# Shaping a nanobody against pyruvate synthase

The target is an archaeal pyruvate synthase, possibly a single domain of it.

Target sequence: MLLTPTVDIIDIRFHGRAGQGVVTASRLLGEAAILNGKWVHAFPNFGPERMGAPVSAFTRISEEKFTVKTQIENPDVIVIIDPSLVKEEKYYAGLKPGGKIIVNSSVVPEVLLKFTLEYEVWIVDGDKISREYLGRTIANTVMLGSLLKVTNLVEIDDLISVLKDKFSGKIAEKNIKAINAAYEEVKII

Starting nanobody, numbered sequentially like the target: EVQLVESGGGLVKPGGSLRLSCAASGFPVSERWMFWFRQAPGKEREFVSAITRSGTTKYADSVKGRFTISRDNAKNSLYLQMNSLRAEDTAVYYCVTVEYQGGSWPWYWGQGTLVTVSS

Folding the sequences together gives this model.
């Protein structure tokens, strides 16, 4: 069969709660991809603007300018930033066949075992890493480290460069250590 | 209005050097990520180098060790020092920036400057 050129678009959906930096994580991934010379959209999935409410965001990355005008409703990768969302099947809806799931969890609930039959499922205790390296439980940037291990969308050094550009030196250093830990500790189930 | 004007391209022999300049207007070069891209005849545009607002630099593998990106904030200019030039470096070189706008990063391109590496 003849191969035709196609636009390679990778869609990542993030899930968490208001106040957890879900939209920030989506944007930071987008910025790392920009440093890699790629075409990027990063945007929230608007919902209730209450503290603690479920929030989602998308990052869309392409090797080429977006010349295809079709809507992409099915993510290639789902990242669950907040552990309390992990058990709810609705946050996994729409994942493409062969897609990847990355969750912040210290345990493997039964719902994730079911998904391993169809998907790559990866787990990391992002809350523990956040406490150890950042001194508080905020896993949004931490989960990006695990995402880069799983997907190779951009080099971790690109994310590190973005962090140095966004944060003061000491805060950046702590986030870099946390991201490296999450990169090394994420494991497939 | 964002404007980027490249200069310094020309004909050079293999192994030679050139220094490209980009005069920016409409924004301080220190406040945005700045890039060099290039496009060889019949090929797609490709990433060459970047410098972040904090000064961190990145290079395509094909130019590492030979090219150096820099900027002069006082002159509001971006530079690309190109050493050990090869025939495959022949391309139009573009000065490029981005700005985040409501979920996207529109790219702003200069007109380009031609570099020809030939005996």
């Amino acid at each position: 069969m003849l191969l035709t050129p196609t636009v390679d678009i990778i869609d990542i959906r993030f899930h968490g709660r208001a106040g957890q930096g879900v939209v920030t994580a989506s944007r930071l991934l987008g910025e790392a991809a920009i440093l890699n010379g790629k075409w990027v959209h990063a945007f929230p999935n608007f919902g209730p603007e209450r503290m603690g409410a479920p929030v989602s965001a998308f990052t869309r990355i392409s090797e080429e300018k977006f010349t295809v005008k079709t809507q992409i409703e099915n993510p290639d990768v789902i990242v669950i930033i907040d552990p309390s969302l992990v058990k709810e099947e609705k946050y996994y809806a729409g994942l493409k066949p062969g897609g990847k799931i990355i969750v912040n969890s210290s345990v493997v609930p039964e719902v994730l075992l079911k998904f391993t039959l169809e998907y790559e499922v990866w787990i990391v205790d992002g809350d523990k890493i956040s406490r150890e390296y950042l001194g508080r439980t905020i896993a949004n940037t931490v989960m990006l480290g695990s995402l880069l291990k799983v997907t190779n969308l951009v080099e971790i050094d690109d994310l590190i460069s973005v962090l140095k550009d966004k944060f003061s030196g000491k805060i950046a250093e702590k986030n870099i250590k946390a991201i490296n830990a999450a990169y090394e500790e994420v494991k497939i189930i | 209005e964002v404007q980027l004007v490249e200069s310094g391209g020309g004909l050079v022999k293999p192994g030679g050097s050139l220094r490209l300049s980009c005069a920016a207007s409409g924004f301080p070069v220190s406040e945005r990520w700045m890039f060099w891209f290039r496009q060889a005849p019949g090929k797609e545009r490709e990433f060459v180098s970047a410098i972040t607002r904090s000064g961190t630099t990145k290079y395509a593998d094909s130019v590492k060790g030979r090219f150096t990106i820099s900027r002069d904030n006082a002159k509001n200019s971006l530079y690309l020092q190109m050493n050990s030039l090869r025939a495959e470096d022949t391309a139009v070189y573009y000065c490029v920036t981005v700005e985040y706008q409501g979920g996207s990063w529109p790219w702003y391109w200069g007109q380009g400057t031609l570099v020809t590496v030939s005996s």

All structures and binding effects here are computed predictions, not measurements.

## The CDR3 and CDR2 loops

Round 1 makes G103Y and W105M. The binder's Gly103 shares a backbone hydrogen bond with target Ala42, while Trp105 nestles among target Arg27, Gly30, Glu31, Ile34, Val40 and Ala42. Against the starting design, our first parent, the variant is at a large predicted disadvantage. It has no reliable binding pose, perhaps because flexible methionine cannot replace a broad indole ring.

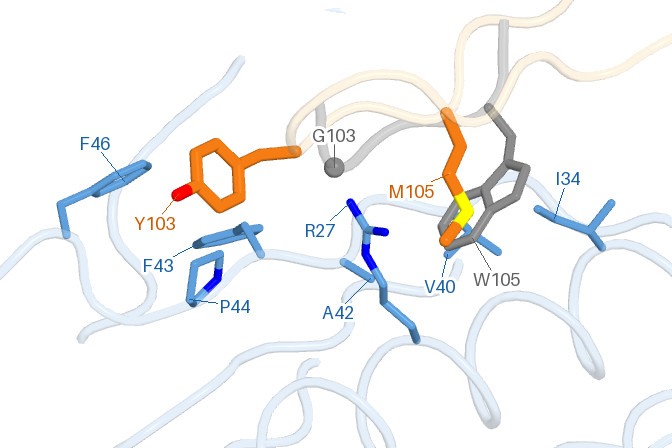
G103Y and W105M, old side chains gray and new ones orange, with target residues including Ile34, Ala42 and Phe43 in blue. Throughout, dashed lines are the polar contacts of just the one model drawn; the discussion ignores those that don't recur across predictions.

Round 2 combines R53H, K58F and G103L. Binder Arg53 and Lys58 form salt bridges with target Asp165 and Asp158, respectively, and Gly103 bonds to target Ala42. Predicted binding is far worse than the parent's. Losing both bridges may matter, but no dependable pose shows why.

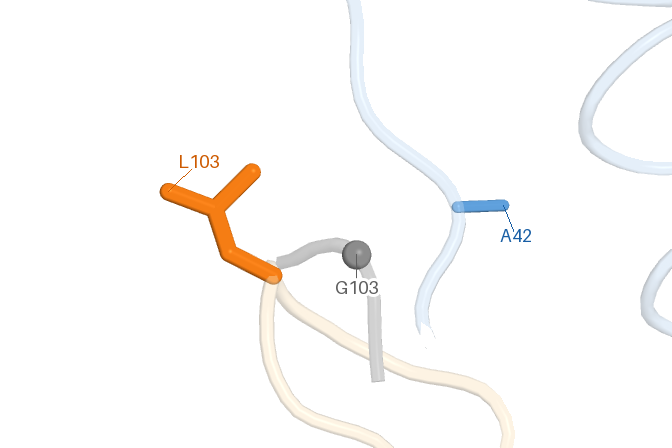
G103L beside target Ala42, overlaid on the parent's pose.

Round 3 pairs R53W, at the bridge to target Asp165, with W107D, whose tryptophan rests on target Ile34, Gly37 and Trp39. The modelled outcome is a large loss. The binder cannot be placed confidently; putting a charge on that largely nonpolar patch is one plausible cost.

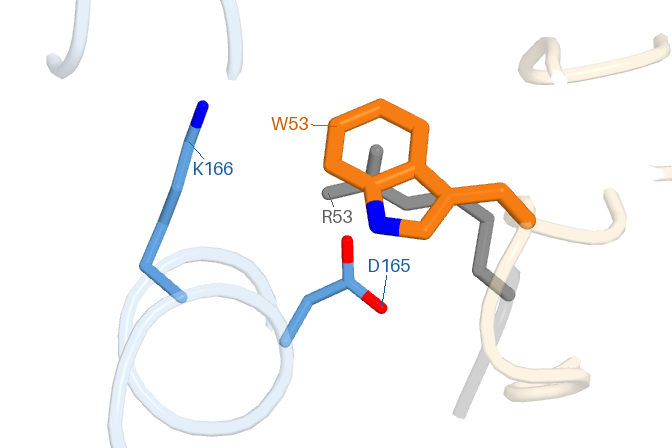
R53W near target Asp165 and Lys166.

Round 4 looks at Y100P and G103A, where the parent touches target Arg27 and Ala42. The predicted call is sharply reduced binding. No convincing pose emerges, though proline could both remove an aromatic contact and distort the loop.

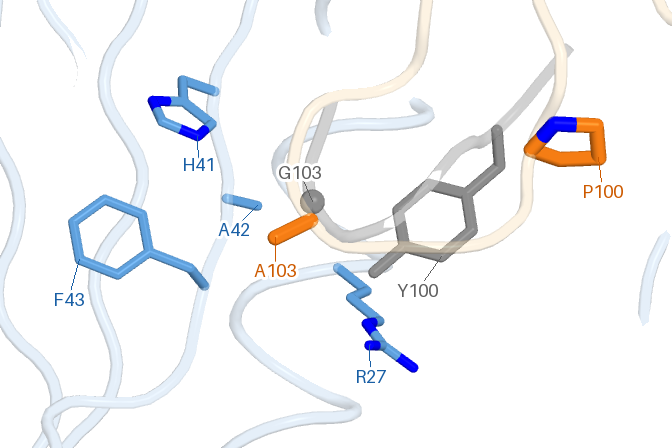
Y100P and G103A with target Arg27, His41, Ala42 and Phe43.

## Around target Ile34 and Leu35

Round 5 tries W33F with G103Y. Binder Trp33 touches target Glu31, Ile34, Leu35 and Val162 and hydrogen-bonds to Asp165; binder Gly103 offers only its backbone bond. Variant versus parent, the predicted advantage goes to the variant, which becomes the parent.

Phe33 gives up target Val162 and Asp165, but Tyr103 keeps the backbone bond and adds packing against target Phe43 and Pro44. Binder Tyr100 also bonds to target Ala42's backbone, and binder Arg53 bridges to target Glu31. The new aromatic packing probably helps, although neither mutation is tested alone.

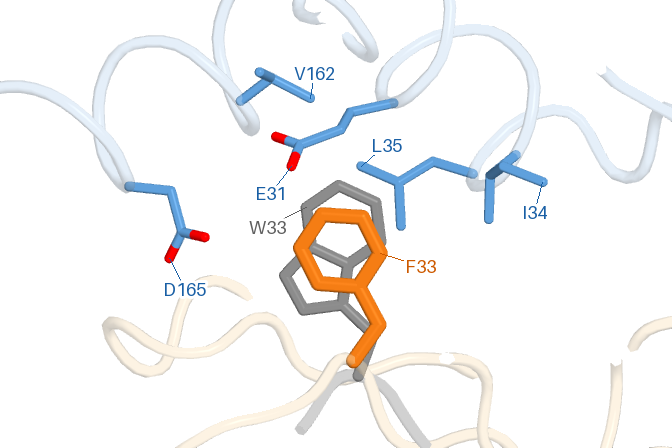
W33F among target Glu31, Ile34, Leu35, Val162 and Asp165.

Round 6 introduces K58H and W107Y. Lys58 engages target Asp158 and the Leu35 backbone, while Trp107 lies against target Ile34 and Trp39. Computed binding is better than the parent's, so both carry forward.

His58 touches target Leu35 and hydrogen-bonds to Asp158 and Ser161. Tyr107 retains target Trp39 and bonds to the backbone of Gly37 and Lys38, suggesting that its hydroxyl suits this loop. Binder Phe35 and Phe47 also gain packing.

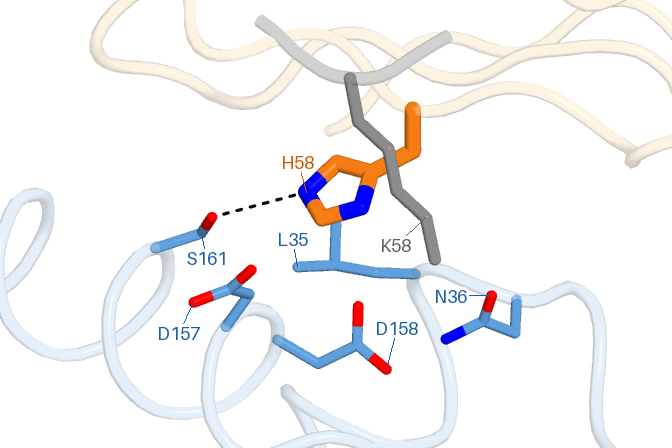
K58H with target Leu35, Asn36, Asp158 and Ser161.

Round 7 makes S54A, at a serine bonded to target Asp165, and Y107W, at the tyrosine bonded to that loop. The predicted result is a loss, and the parent stays. Ala54 keeps its backbone bond but loses the side-chain one, and Trp107 loses the loop bonds while regaining target Ile34. Either missing hydroxyl could be responsible.

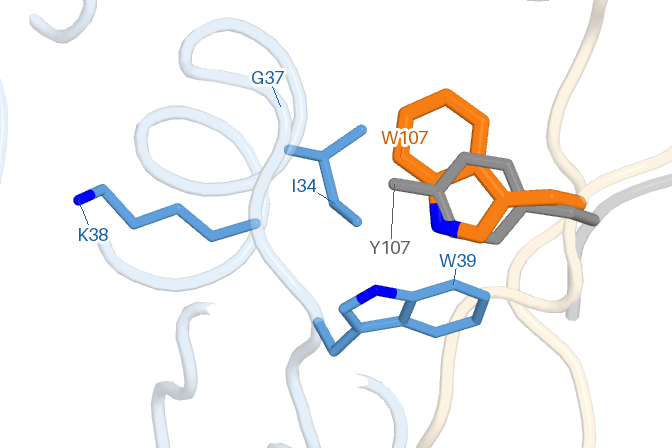
Y107W beside target Ile34, Gly37, Lys38 and Trp39.

Round 8 examines F33W, R53L and H58K. Phe33 lies on the helix carrying target Ile34, Arg53 bridges target Glu31 and Asp165, and His58 bonds to target Asp158 and Ser161. The prediction is enhanced binding, and all three enter the parent.

Trp33 recovers target Val162 and Asp165, while Lys58 bridges to target Asp158 and bonds to Asn36. Leu53 keeps the packing and backbone bond to target Asp165, so a charge at binder position 53 appears dispensable.

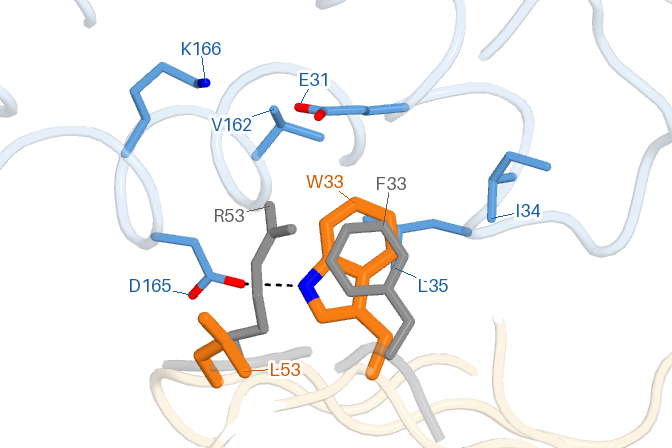
F33W and R53L near target Glu31, Ile34, Val162 and Asp165.

## The strand around target His41

Round 9 tests L53I, next to target Asp165, and S104R, where serine leans on target His41. Against the parent, predicted binding is roughly a tie, and neither is kept. Ile53 reproduces leucine's contacts, while Arg104 finds no stable partner. Shifts elsewhere, including new packing on target Trp39, may balance the losses.

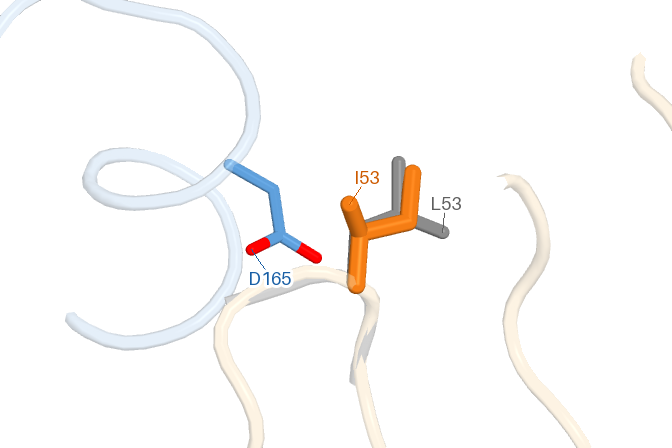
L53I next to target Asp165.

Round 10 brings K58R, Y103D and S104E. Lys58 holds target Asn36 and Asp158, Tyr103 covers target Phe43, Pro44 and Phe46, and Ser104 meets target His41. Binding is expected to be worse than the parent's.

Arg58 bridges to target Glu155 and Asp158, but Asp103 loses target Pro44 and Phe46, and Glu104 only grazes the strand. Binder Tyr100 also loses its bond to target Ala42. Acidic side chains may suit this ring-rich surface poorly.

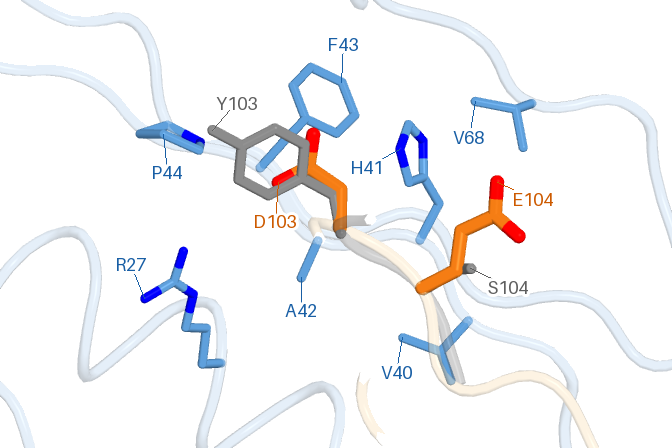
Y103D and S104E along target Val40 through Pro44.

Round 11 combines S104Q, beside target His41, with W105L, at the tryptophan spanning the target's helix and strand. The computed effect is a large loss of binding. Gln104 still touches target His41, but Leu105 retains only target Ile34, making the missing indole the likelier cause.

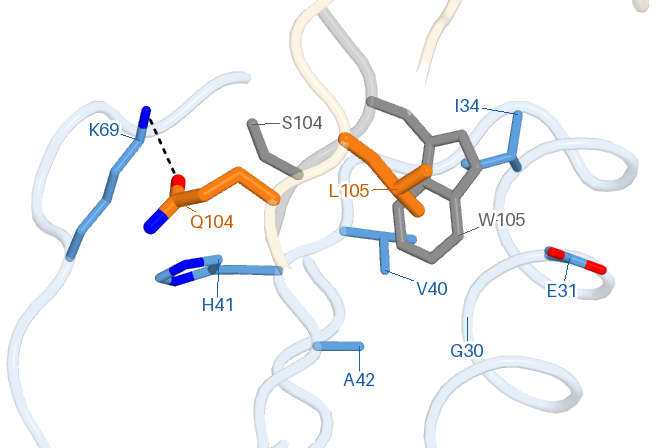
S104Q and W105L with target Glu31, Ile34, Val40, His41 and Ala42.

## The Asp165 helix of the target and the binder's CDR3

Round 12 looks at S54N and W105N, changing the serine bonded to target Asp165 and that same tryptophan. The predicted call is much weaker binding. With no trustworthy pose, the reason is uncertain, but small, polar asparagine seems a poor substitute for indole.

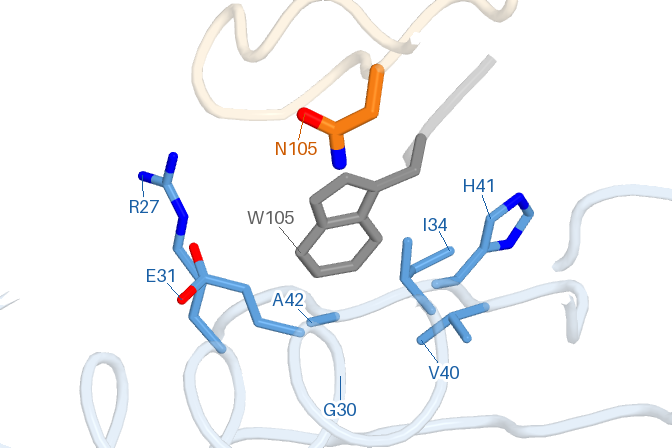
W105N overlaid on the parent's pose, near target Gly30, Ile34, Val40 and Ala42.

Round 13 makes L53Y and S54R, at residues that both hydrogen-bond to target Asp165. Variant versus parent, the predicted advantage lies heavily with the parent. Tyr53 still touches target Asp165 but loses its backbone bond, while Arg54 keeps its own and directs its side chain to that aspartate's backbone. Bulky residues may strain this turn, though the contacts hardly explain so large a drop.

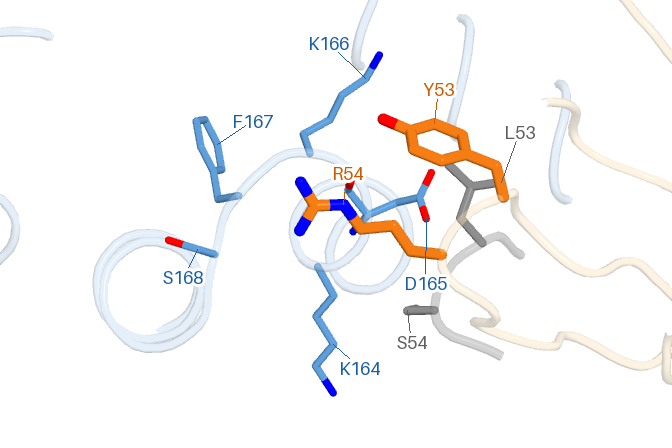
L53Y and S54R beside target Lys164 through Ser168.

Round 14 trims two side chains with T56S and V98A. Thr56 only brushes target Ser161, and Val98 touches target Ile34. Modelled binding is better than the parent's, and both are kept.

Ser56 settles against target Ser161, while Ala98 has no lasting contact. Binder Lys58 adds a salt bridge to target Glu155, and binder Tyr107 trades target Ile34 for Gly37. Smaller side chains may let their neighbours seat better.

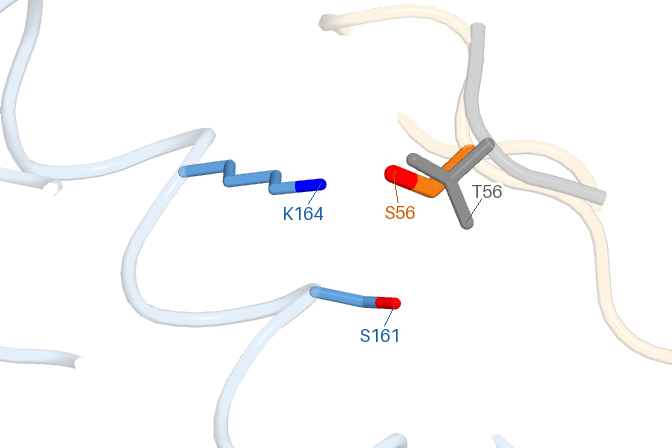
T56S with target Ser161 and Lys164.

Round 15 pairs W105Q with Y107F. Trp105 spans the target's helix and strand, and Tyr107 bonds to the backbone of target Gly37 and Lys38. The predicted outcome is a large loss. Gln105 keeps only target Ile34, and Phe107 touches target Ile34 and Trp39 without the hydrogen bonds. Both changes plausibly contribute.

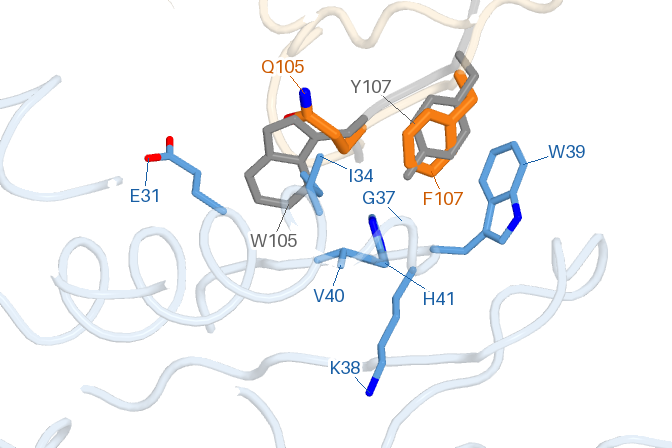
W105Q and Y107F near target Ile34, Gly37, Lys38 and Trp39.

## The whole interface

The best design comes from round 14. It carries R53L, T56S, V98A, G103Y and W107Y, has a confidently modelled interface, and is predicted to bind far better than the start.

Final sequence: EVQLVESGGGLVKPGGSLRLSCAASGFPVSERWMFWFRQAPGKEREFVSAITLSGSTKYADSVKGRFTISRDNAKNSLYLQMNSLRAEDTAVYYCVTAEYQGYSWPYYWGQGTLVTVSS

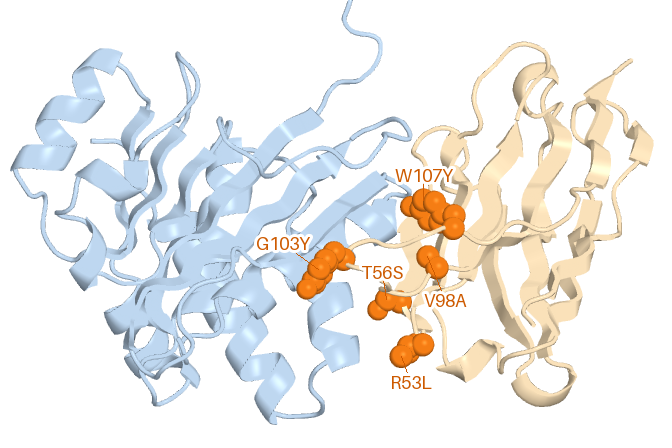
The final complex, with the target pale blue, the binder pale orange and side chains that differ from the start as orange spheres.

The predictions favor an aromatic CDR3 on the binder: Trp105 across the patch around target Ile34 and Val40, Tyr103 against target Phe43 and Pro44, and Tyr107 bonding to the backbone of target Gry37 and Lys38. Binder Tyr100 and the backbone of position 103 both hold target Ala42.

On the helical side, they favor an aromatic at binder position 33, leucine or isoleucine at 53, and small Ser54 bonding to target Asp165. Binder Lys58 complements target Glu155 and Asp158, and small residues at binder positions 56 and 98 do well together.

Because every round changes several residues, individual preferences remain inferences. Still, the predictions argue against proline at binder position 100, acids at 103, 104 or 107, and bulky residues at 53 and 54 together. Above all, they favor keeping Trp105: every variant that replaces it is predicted to bind far worse.